The binder covered a largely helical surface of bacterial formylmethanofuran dehydrogenase, formed by a helix near the N terminus, the loops flanking it, and a helical stretch much later in the chain. Charged side chains lay there among histidines and other aromatic rings.

Target sequence: MCMEKSDWEKCRDFHGHACPGLAIGYRAATMALAALASVRSADEELVAIVENDACGVDAVQVLAGCSLGKGNLIYRDYGKSVYTIGCRNSGKSVRIAVKNNLWPKDPAMVALREKINNGTANFAEREAFHRHQHDRIHYILEMPDEEFCELRHVNVELPAKASIFPSHTCAVCGEAVMEPRARVKDGQIVCIPCAEQYSRGW

Starting minibinder, 81 residues: MDSEELIRRAEEVIERFSREPVTFEILAIEPDPTNSGGYQWYRAHARDSTGKHYTVYLFLDPDGDLFVEDLFRDKSRRERN

The binder met this surface mainly with its strands, especially strand 4, assisted by its first helix and nearby loops. Each trial altered the current lead, initially this starting design, and was compared with it. All structures and binding effects here were computed, so they are plausible estimates rather than measurements.

## Trial 1: F17M/F59L

Binder Phe17, in helix 1, lay against target Arg131 and His134, while Phe59, in strand 3, rested on target His130. Replacing both was expected to make little difference. Met17 preserved the old contacts and Leu59 only grazed His130, suggesting that neither ring was essential. The substitutions were not kept.

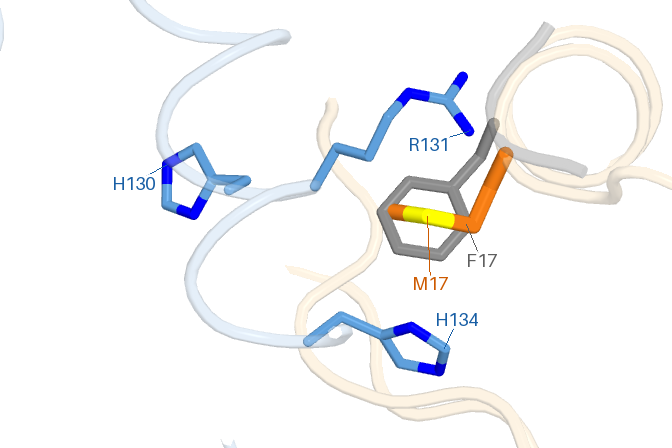
F17M beside target His130, Arg131 and His134, with the old side chain gray, the new one orange and target residues blue. In every panel, a dashed line is a polar contact in that particular model; a bond that most other predictions lack is treated as absent in the text.

## Trial 2: L71M/N81H

In binder strand 4, Leu71 made a backbone hydrogen bond to target His134; the terminal Asn81 merely brushed target Glu4. This pair was expected to hurt binding badly. No reliable complex emerged, and the old contacts did not explain the loss, since methionine retains the same backbone.

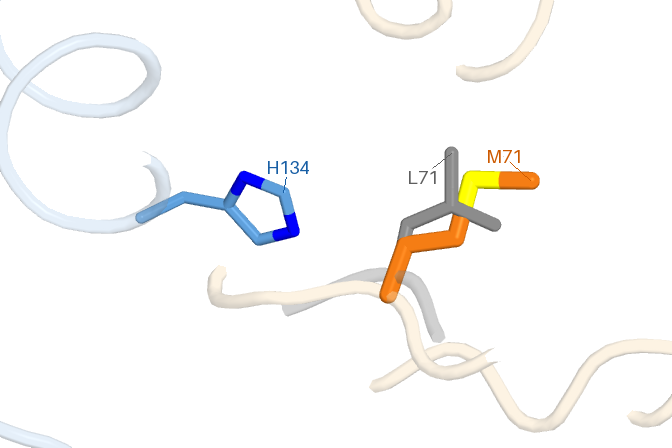
L71M overlaid on the earlier pose near target His134.

## Trial 3: Y57I/F72E

Binder Tyr57, in strand 3, hydrogen-bonded to target Glu9 and leaned on Arg12. Phe72, in strand 4, contacted target Trp8, Glu9 and His138. The substitutions were expected to hurt severely, and the binder could not be placed with confidence. Isoleucine cannot supply tyrosine's hydrogen bond, and glutamate may have been repelled by Glu9.

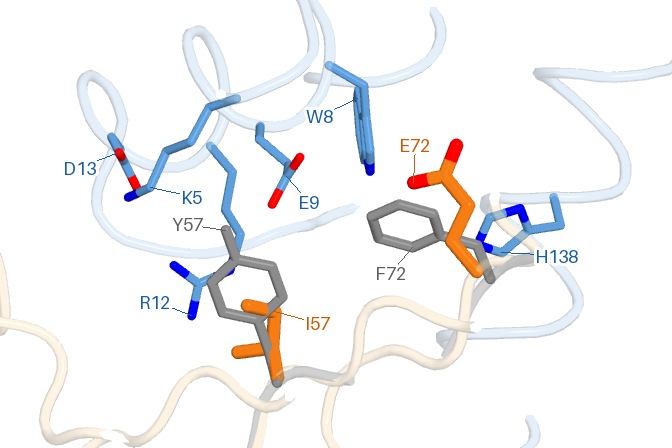
Y57I/F72E on the earlier pose, with target Trp8, Glu9, Arg12 and His138.

## Trial 4: D65F/F67E

On binder strand 4, Asp65 touched target Phe123 and formed a salt bridge with Arg126, while Phe67 nestled among target Phe123, Arg126, Glu127 and His130. Exchanging the acidic and aromatic roles was expected to hurt greatly. The pose became uncertain, plausibly because the exchange removed a salt bridge and put negative charge beside Glu127.

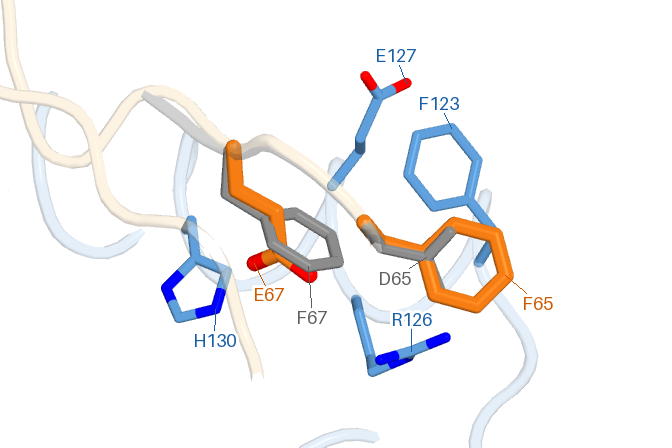
D65F/F67E superimposed on the earlier pose, with target Phe123, Arg126, Glu127 and His130.

## Trial 5: W41Y/F72M

Binder Trp41, in strand 2, rested against target Arg12, and Phe72 against target Trp8, Glu9 and His138. The smaller replacements were expected to help, and this variant became the current lead. Tyr41 only skimmed target Arg12 and His17, while Met72 lightly touched phenylalanine's former partners. These sparser contacts did not explain the gain, and neither substitution could be credited alone.

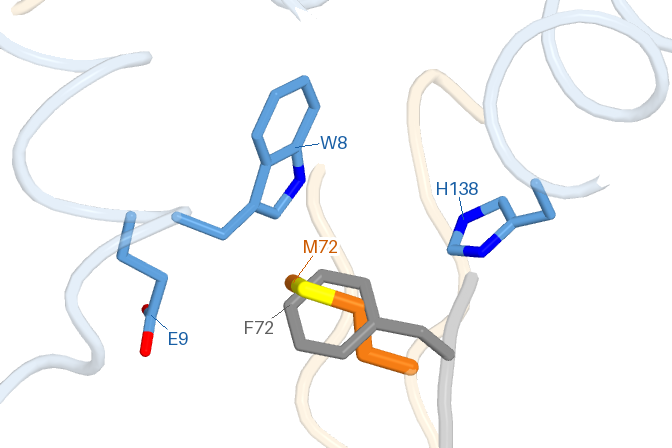
F72M beside target Trp8, Glu9 and His138.

## Trial 6: Y57M/M72S

Binder Tyr57 still engaged target Glu9 and Arg12, while Met72 grazed target Trp8, Glu9 and His138. Changing them together was expected to hurt substantially. Met57 kept only Arg12, Ser72 scarcely reached His138, and binder Arg43 lost its packing against target Lys5. Losing the hydrogen bond and packing at Glu9 probably contributed.

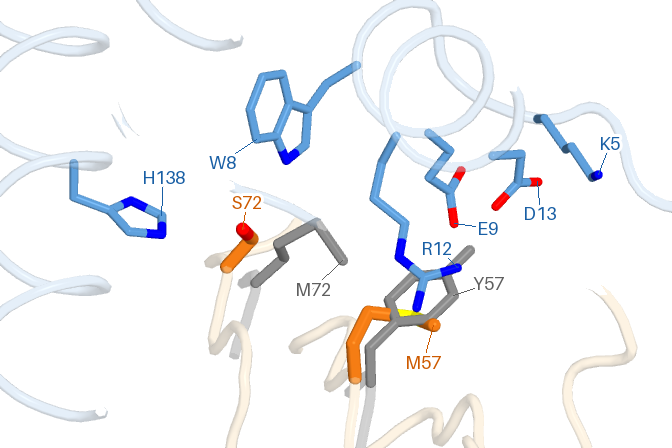
Y57M/M72S with target Lys5, Trp8, Glu9, Arg12 and His138.

## Trial 7: F17S/V68H

Binder Phe17 covered target Arg131 and His134, whereas Val68, in strand 4, hardly reached target His130. The pair was expected to hurt sharply and yielded no dependable pose. Serine may have been too small to pack as phenylalanine or methionine had, or histidine may have crowded the interface.

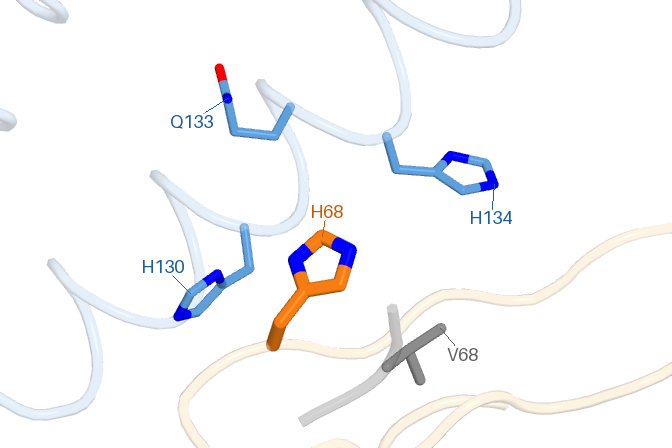
V68H placed on the earlier pose beside target His130, Gln133 and His134.

## Trial 8: F67Y/L71Q

Binder Phe67 sat among target Phe123, Arg126, Glu127 and His130, and Leu71 had its backbone bond to target His134. Making both more polar was expected to hurt a great deal. With no trustworthy pose, the cause remained open, although burying polar groups without partners could have been costly.

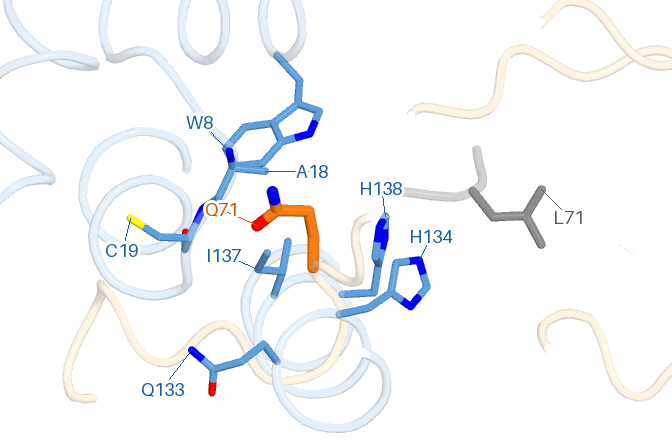
L71Q overlaid on the earlier pose near target Trp8, His134, Ile137 and His138.

## Trial 9: E69R/L71V

Binder Glu69, in strand 4, formed a salt bridge with target Arg12, contacted His17 and Ala18, and hydrogen-bonded to the Ala18 backbone. Leu71 bonded to target His134. These substitutions were expected to hurt heavily, leaving the binding arrangement unresolved. Reversing the charge likely created repulsion with Arg12, though valine may have shared responsibility.

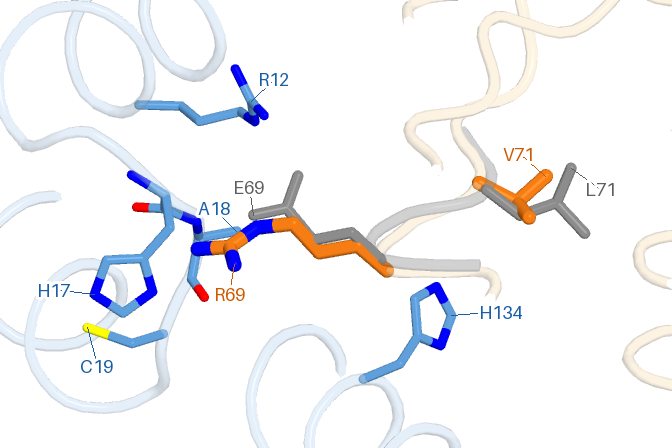
E69R/L71V on the earlier pose, with target Arg12, His17, Ala18 and His134.

## Trial 10: D70N/M72L

Binder Asp70, in strand 4, hydrogen-bonded to target Trp8 and His138 and touched His134; Met72 brushed target Trp8, Glu9 and His138. Expected binding stayed about level, so the current lead was retained. Asn70 kept the His138 bond and touched target Ala18, while Leu72 settled against Trp8 and Glu9. That packing may have offset the lost bond to Trp8.

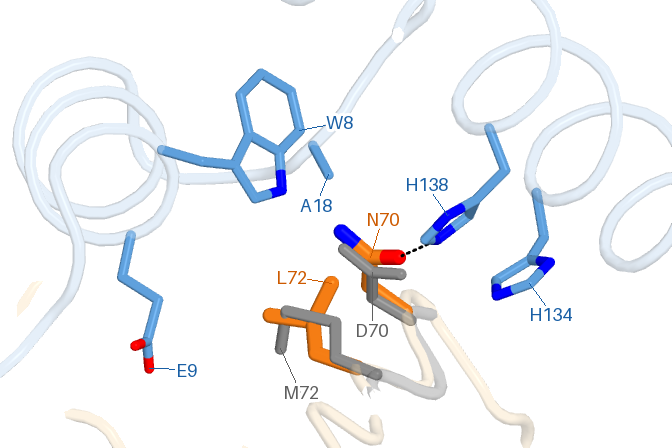
D70N/M72L among target Trp8, Glu9, Ala18, His134 and His138.

## Trial 11: D70H/M72Y

The same binder residues, Asp70 and Met72, both beside target Trp8 and His138, were replaced with rings. This was expected to hurt considerably, and no convincing complex was predicted. The bulkier side chains may have disrupted the hydrogen bonding around His138.

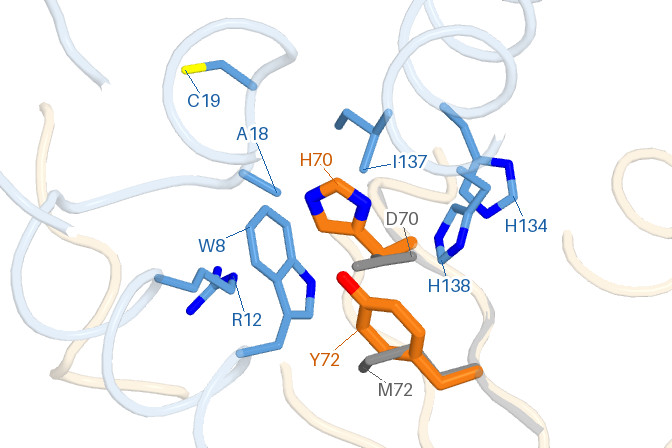
D70H/M72Y superimposed on the earlier pose near target Trp8, His134 and His138.

## Trial 12: S36G/F59Q

Ser36, in a binder loop, grazed target Gly16 and His17, while Phe59 lay on target His130. The pair was expected neither to help nor to hurt appreciably and was set aside. Gly36 made no consistent contact, and Gln59 hydrogen-bonded to His130, suggesting that a polar interaction could replace ring packing there.

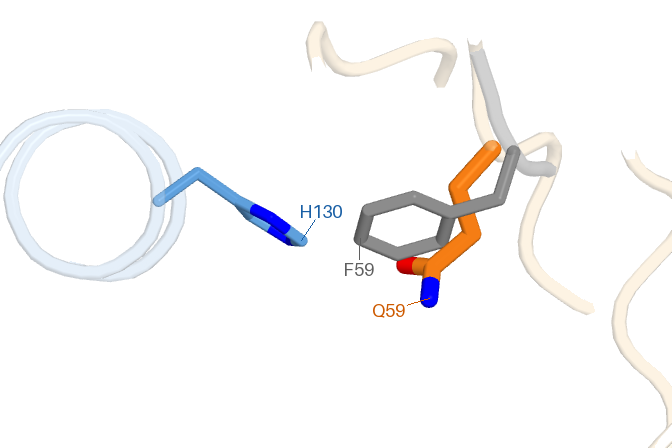
F59Q next to target His130.

## Trial 13: L71N/M72H

Binder Leu71 made its backbone bond to target His134, and Met72 lightly met target Trp8, Glu9 and His138. Polar replacements were expected to hurt markedly. The binder's placement was unreliable, perhaps because this part of strand 4 needed hydrophobic side chains to stay seated.

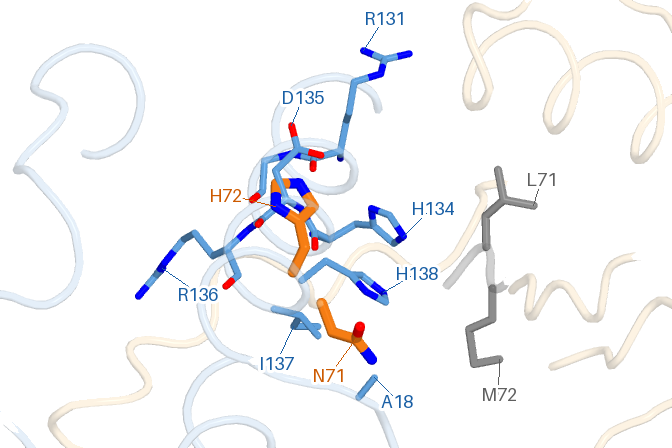
L71N/M72H on the earlier pose, with target His134, Asp135, Ile137 and His138.

## Trial 14: Y41F/F59W

Binder Tyr41 skimmed target Arg12 and His17, and Phe59 contacted target His130. Together the substitutions were expected to hurt. Phe41 retained only a faint contact with Arg12, while Trp59 still lay on His130. The missing hydroxyl or the added bulk might have mattered, but the contacts gave no clear answer.

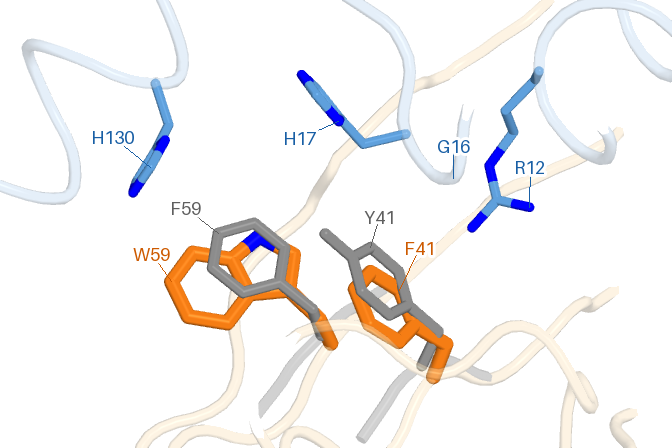
Y41F/F59W with target Arg12, Gly16, His17 and His130.

## Trial 15: F17L/L71W

Binder Phe17 rested on target Arg131 and His134, the latter also Leu71's hydrogen-bond partner. This combination was expected to hurt. Leu17 contacted target Glu127 and Arg131, while Trp71 packed and hydrogen-bonded with His134 and made a backbone bond to target His138. These contacts did not account for the decline; tryptophan may have been awkward to accommodate.

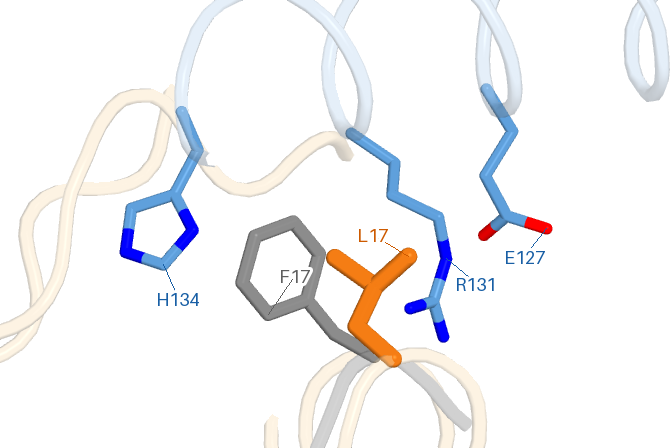
F17L beside target Glu127, Arg131 and His134.

## Trial 16: T34S/S36Y

In a binder loop, Thr34 hydrogen-bonded to target Arg12 and touched Gly16, while Ser36 brushed target Gly16 and His17. The substitutions were expected to help, and both joined the current lead. Ser34 hydrogen-bonded to the Gly16 backbone, and Tyr36 both packed and hydrogen-bonded with His17. Together they probably fastened the two loops more closely.

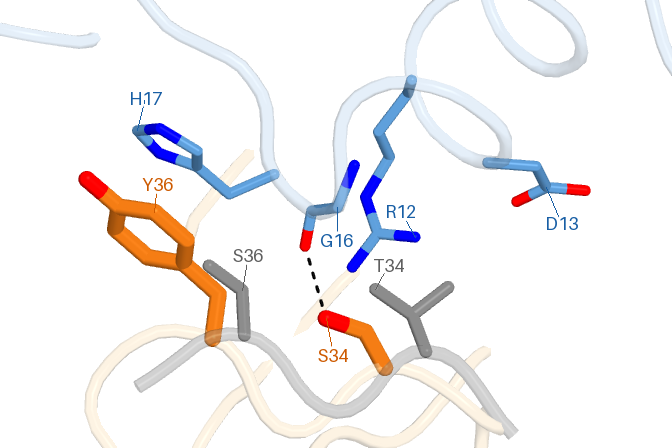
T34S/S36Y with target Arg12, Asp13, Gly16 and His17.

## The resulting design

The best design overall combined W41Y/F72M with T34S/S36Y. Relative to the start, these substitutions were expected to help greatly, and the interface was predicted with confidence.

Final sequence: MDSEELIRRAEEVIERFSREPVTFEILAIEPDPSNYGGYQYYRAHARDSTGKHYTVYLFLDPDGDLFVEDLMRDKSRRERN

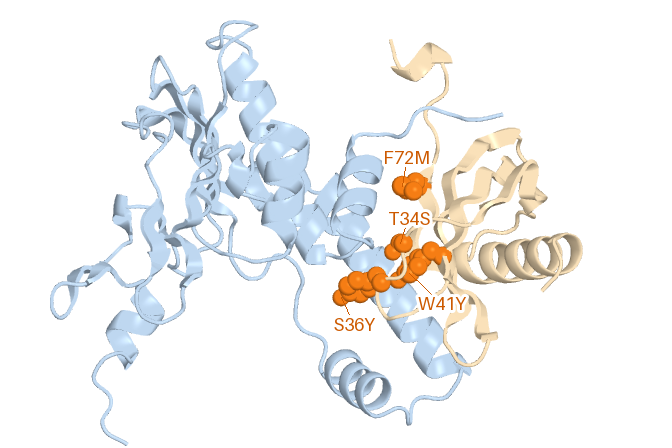
The final complex, with the target pale blue, the binder pale orange and side chains differing from the start as orange spheres.

## What the target favored

The predictions favored an interface built around binder strand 4: acidic Asp65 and Glu69 facing target Arg126 and Arg12, aromatic Phe67 against the later helical stretch, and a compact hydrogen-bonding residue at position 70 near target His138. Binder Tyr57 supplied a ring and hydroxyl for target Glu9, and Ser34 with Tyr36 suited the target's Gly16–His17 loop.

Elsewhere on the binder, position 17 tolerated phenylalanine or methionine, position 59 phenylalanine, leucine or glutamine, and position 72 the nonpolar phenylalanine, methionine or leucine. Because substitutions came in pairs, individual preferences remained inferences. Within that limit, the predictions argued against replacing Tyr57, Phe67 or Leu71, removing the acids at positions 65 and 69, or putting a polar group at position 72.